Side-chain preferences of a minibinder against FliK

The surface covered by the binder consisted mostly of β-strands, rich in leucine, valine and alanine, with backbone groups available for strand pairing. It belonged to the flagellar hook-length control protein FliK from an unclassified Geomicrobium, and the sequence used may represent a single domain.

Target: MLNYAFSVPRAGTITSISAYFSVTAALSLIGSSVTVNAQLFSSSTPNNTFTAIPGASVNLPPLTGVISLGQTLNNIVSGLSIPVTPQTRLLLVLSATSSGISLANVVEGYASAGISIS

Starting binder (74 residues): EPRTINLTDEAMEALRENGSVTLELDEDGNVIDVEVEDAEVEEDESELHFEGPFKAKVEKGTPDYVYAALFQLQ

Binder residues 3–7 ran along target residues 48–52, while binder residues 46–58 paired with target residues 105–117. All structures and binding outcomes described here were predicted by computation, and none was measured. Each design introduced mutations into the baseline, the best binder at that point, and was compared with it.

With T4L, the modelled interface deteriorated sharply. Threonine had only grazed target F41, F50 and T51, yet the variant could not be placed reliably. Such light contacts did not explain the loss, although leucine may have suited this strand less well than a β-branched residue.

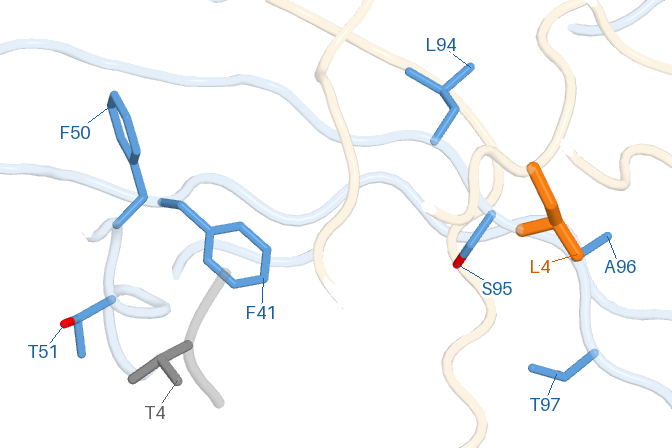
T4L overlaid on the earlier pose near target F41, F50 and T51, with the old side chain gray, the new one orange and target residues blue. Throughout, dashed lines are the polar contacts of just the one model drawn; a bond that most other predictions lack is treated as absent in the text.

A68S and L73F together caused a large deterioration in the modelled interface, leaving no dependable pose. Binder A68 had lightly touched target V93, and binder L73 had rested against target L90. Either a hydroxyl in nonpolar surroundings or a bulkier ring could have been responsible.

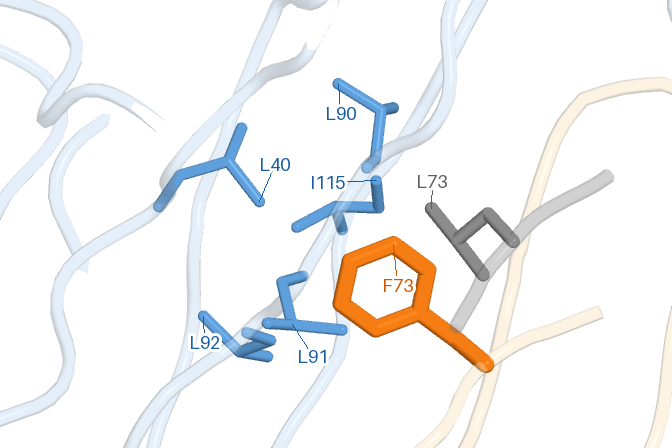
L73F overlaid on the earlier pose, with target L90, L92 and I115.

The modelled interface also deteriorated greatly with N6S and L7N, and the binder's position became uncertain. Binder N6 had hydrogen-bonded to target T49, while binder L7 had paired with the backbone of target N48 and leaned on target F50. Shortening the former and making the latter polar could each have disturbed this segment.

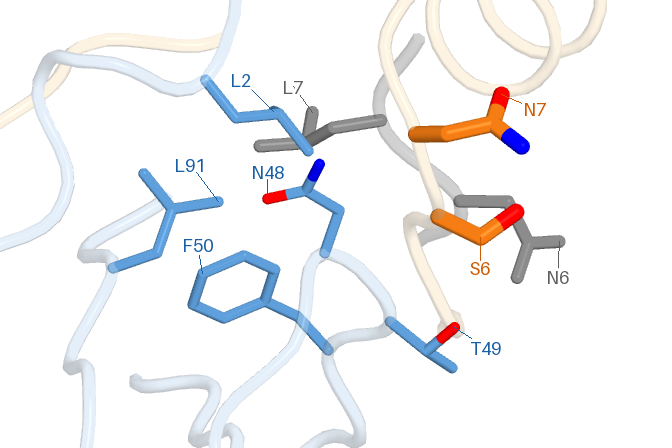
N6S and L7N near target N48, T49 and F50.

L7A alone made the modelled interface deteriorate severely, again without a trustworthy pose. Alanine could in principle keep the backbone bond to target N48, but offered little to cover target F50. Both replacements tried here were consistent with a need for a sizeable hydrophobic side chain.

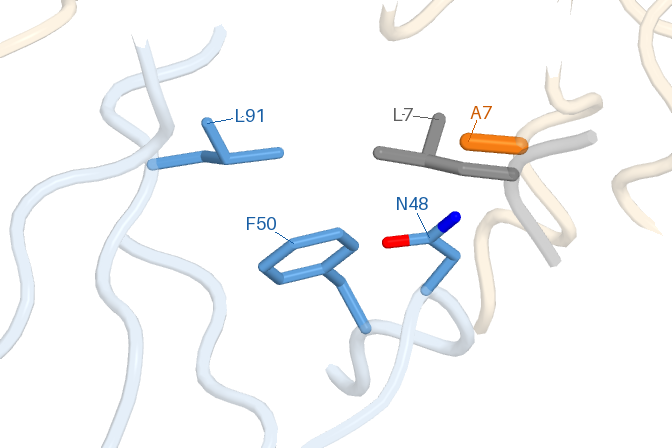
L7A beside target N48, F50 and L91.

L48F left the modelled interface essentially unchanged. Like leucine, phenylalanine lay against target I115 and I117 and kept the backbone bond to I115. This patch apparently accepted either hydrophobic shape, and leucine was retained.

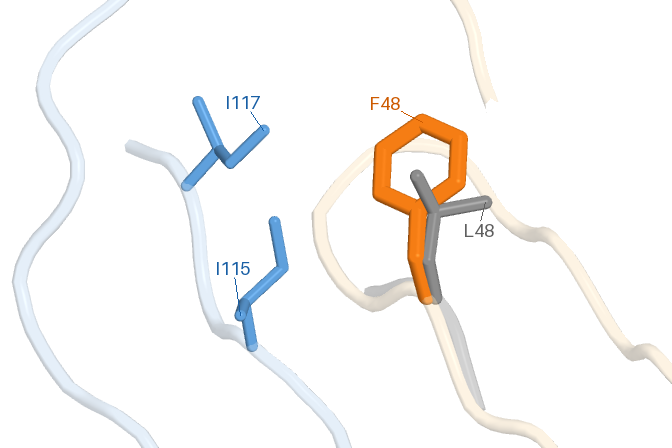
L48F beside target I115 and I117.

The modelled interface held steady with A69V. Valine, like alanine, made only marginal contact with target L92. A backbone hydrogen bond appeared between binder F50 and target S112, but the mutation was not adopted.

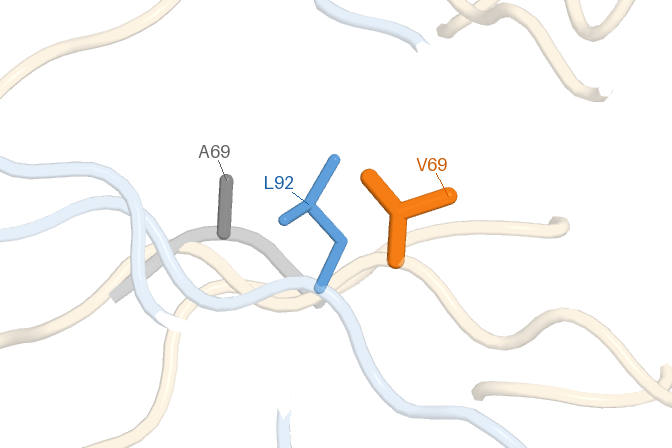
A69V beside target L92, with the old binder overlaid on the new pose.

L73D brought a steep deterioration in the modelled interface, and no convincing pose remained. A carboxylate had replaced the leucine adjoining target L90, where shedding water would probably be costly. Considered with the earlier phenylalanine variant, this suggested a preference for an aliphatic residue.

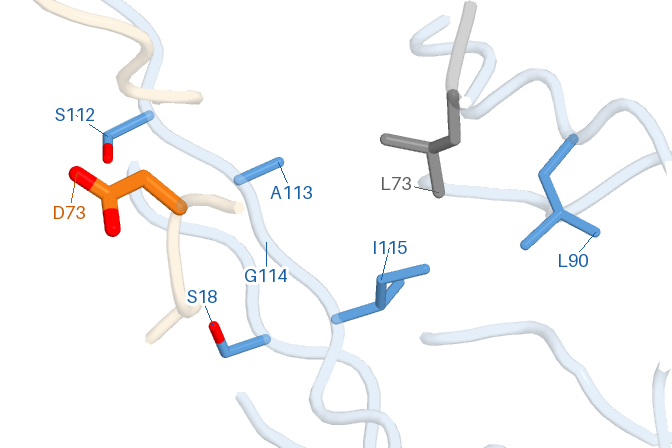
L73D overlaid on the earlier pose, near target L90 and I115.

Combining F54M with Q72H made little difference to the modelled interface, and neither was kept. Methionine preserved the ring's contacts with target F21, L94, S95 and A111 and the backbone bond to target G109, losing only target A96. A flexible hydrophobic chain thus seemed an adequate substitute. Binder residue 72 exchanged a faint contact with target R89 for one with target F6.

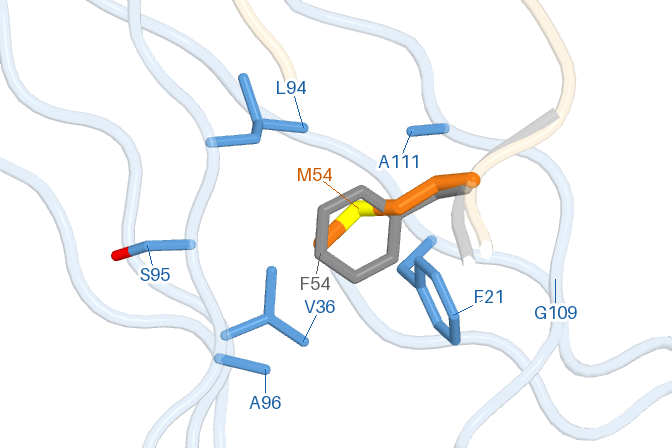
F54M among target F21, L94, S95, A96 and A111.

With F50M and Y67F, the modelled interface improved, and this design became the baseline. Binder residue 50 kept its backbone bond to target A113 and now also nestled against target L92, L94 and A113. Residue 67, previously just brushing target L94, formed a backbone bond with it, and binder E51 gained a hydrogen bond to target Y110. A more pliable side chain or the removal of a hydroxyl may have let the strands settle closer, but the contributions could not be separated.

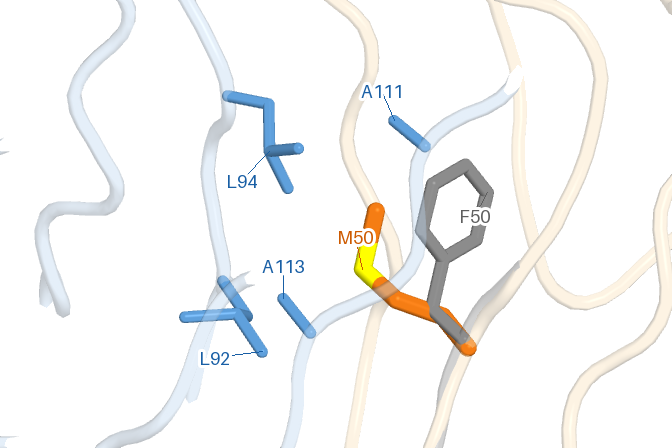
F50M with target L92, L94, A111 and A113.

H49Y and F71L made the modelled interface deteriorate. Both residues at binder position 49 merely skimmed the target around A113 and G114. Binder F71 had contacted target L92 and paired with the backbone of target L90, and leucine kept neither interaction. Binder L15 and Q72 also lost their contacts with target L91 and R89, respectively. These changes pointed toward position 71, without isolating it.

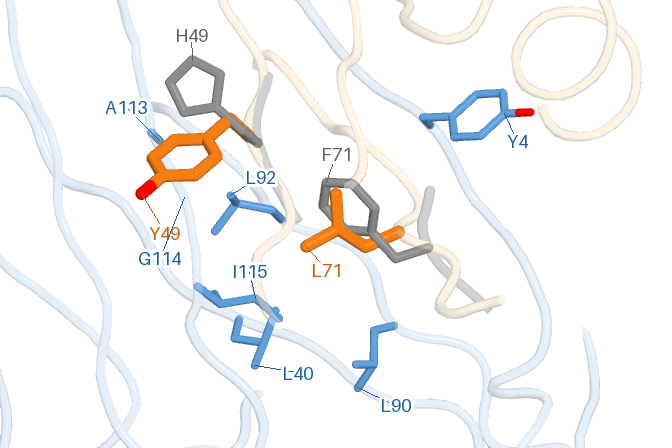
H49Y and F71L near target L90, L92, A113 and G114.

The modelled interface deteriorated with G52L. The backbone bond to target A111 survived, but leucine added no packing of its own, and binder F54 lost contact with target L94. New interactions of binder L73 with target T88 and L90 did not compensate.

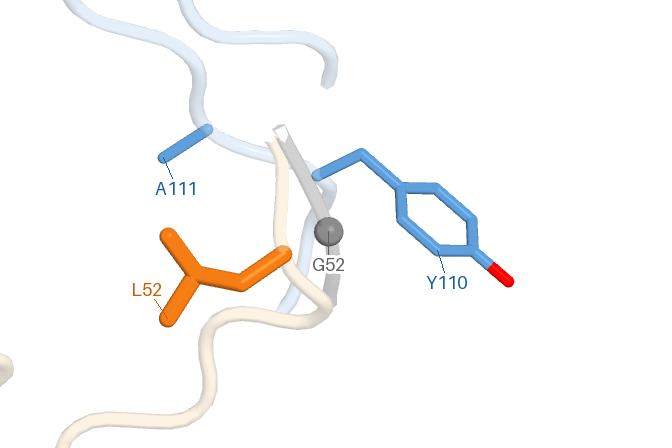
G52L beside target Y110 and A111.

G52W likewise produced a deterioration in the modelled interface. Tryptophan kept the backbone bond and reached target L94 and A111, while binder P53 and L73 gained contacts. However, binder M50 lost target L92 and L94, and binder E51 lost its bond to target Y110. Both large residues at position 52 therefore seemed to displace a neighbour from target L94.

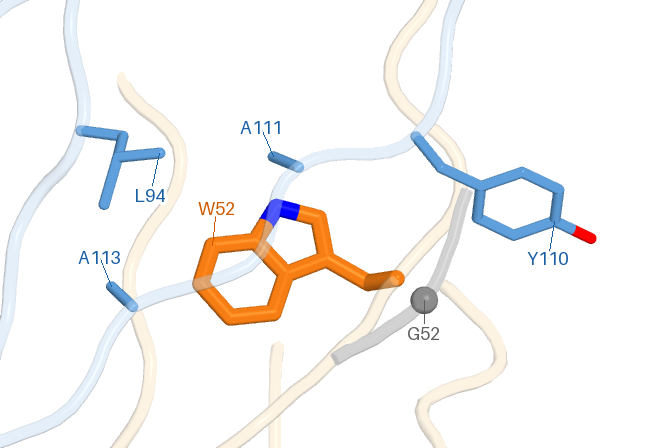
G52W among target L94, Y110, A111 and A113.

M50F with F67L left the modelled interface about level, so the baseline stood. The restored phenylalanine matched methionine's contacts with target L92, L94 and A113, and leucine maintained the backbone bond to target L94, although the bond from binder E51 to target Y110 disappeared. Methionine was thus apparently dispensable, hinting that the earlier gain owed something to replacing tyrosine 67.

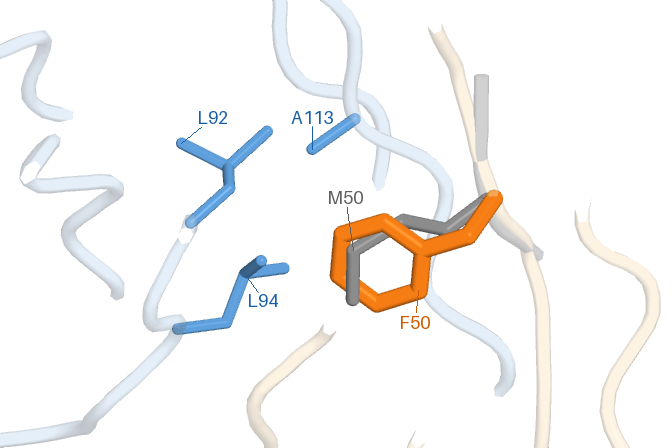
M50F beside target L92, L94 and A113.

A large deterioration of the modelled interface followed T8Y and L48Y. Binder residue 8 lost its slight contact with target N48, whereas tyrosine 48 retained leucine's interactions with target I115 and I117. The hydrogen bonds from binder D9 to target N48 and binder E51 to target Y110 vanished, as did the contact of binder F54 with target A111. The earlier tolerance of phenylalanine at 48 cast suspicion on T8Y, though the added hydroxyl at 48 could also have mattered.

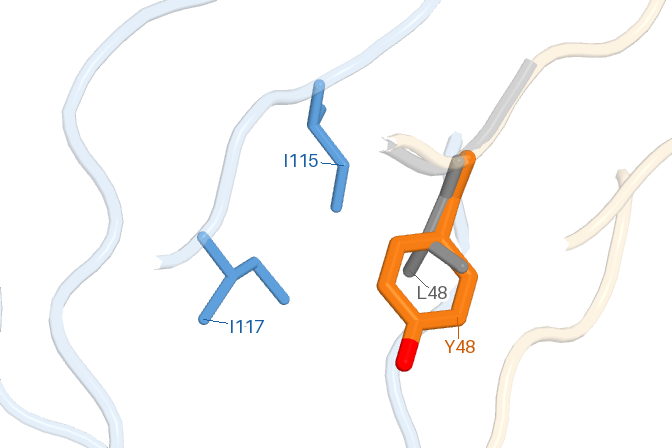
L48Y beside target I115 and I117.

V58I improved the modelled interface greatly and was carried forward. Isoleucine kept valine's contacts with target A96, T97 and S98 and the backbone bond to target N105, while extending to target V34. The extra carbon probably filled spare hydrophobic space without sacrificing the β-branching that suits a strand. Elsewhere, binder L73 gained contact with target R10, and binder Q72 lost target R89.

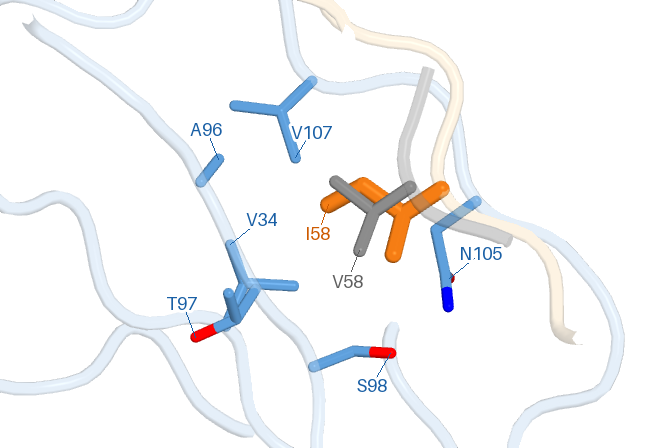
V58I among target V34, A96, T97 and S98.

The modelled interface was much the same after S46H, which was not retained. Histidine preserved the backbone pairing with target I117 and added a side-chain hydrogen bond to that residue's backbone. Several distant contacts also shifted. A bond in a loop may have offered little advantage over hydrogen bonding to water.

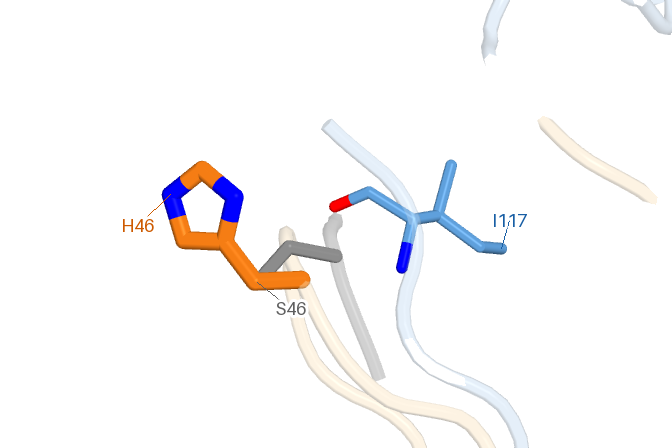
S46H beside target I117.

P2I caused the modelled interface to deteriorate. A glancing contact with target T51 gave way to an equally slight one with target F41, which did not account for the result. Proline may have helped by restraining the binder's N-terminus.

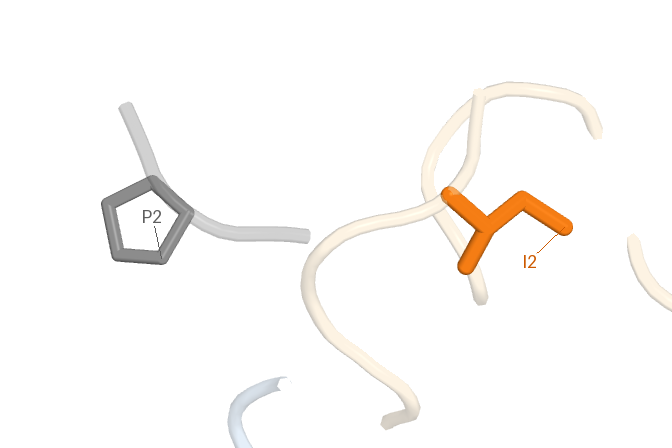
P2I with the old binder overlaid on the new pose, and no target residue close enough to draw.

The best design overall carried F50M, V58I and Y67F. Its modelled interface was greatly improved over the starting one and was predicted with confidence.

Final binder: EPRTINLTDEAMEALRENGSVTLELDEDGNVIDVEVEDAEVEEDESELHMEGPFKAKIEKGTPDYVFAALFQLQ

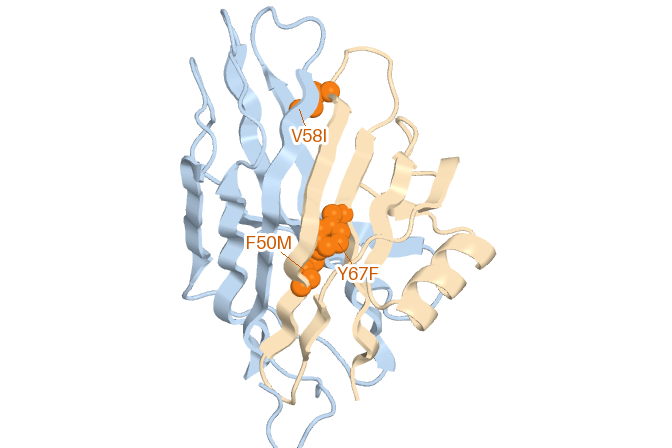
The final complex, with the target pale blue, the binder pale orange and the mutated side chains as orange spheres.

Overall, the predictions favored backbone pairing along target residues 48–52, 87–94 and 105–117, supported by closely fitted hydrophobic side chains. The clearest preferences were for isoleucine at binder position 58, reaching target V34, and leucine at 7 and 73, against target F50 and L90. Leucine or phenylalanine served at binder position 48, and methionine or phenylalanine at 50 and 54. Paired mutations suggested, less firmly, phenylalanine or leucine at 67 and phenylalanine at 71.

The predictions also favored keeping binder G52, whose lack of a side chain appeared to leave its neighbours room around target L94, along with binder P2 and T4 despite their sparse contacts. Polar binder residues N6 and D9 supplied hydrogen bonds to target T49 and N48, and the designs that altered or lost these fared poorly, though never with that change alone. The changes to avoid, on the modelled evidence, were truncating binder L7, placing a negative charge at 73 and adding bulk at 52.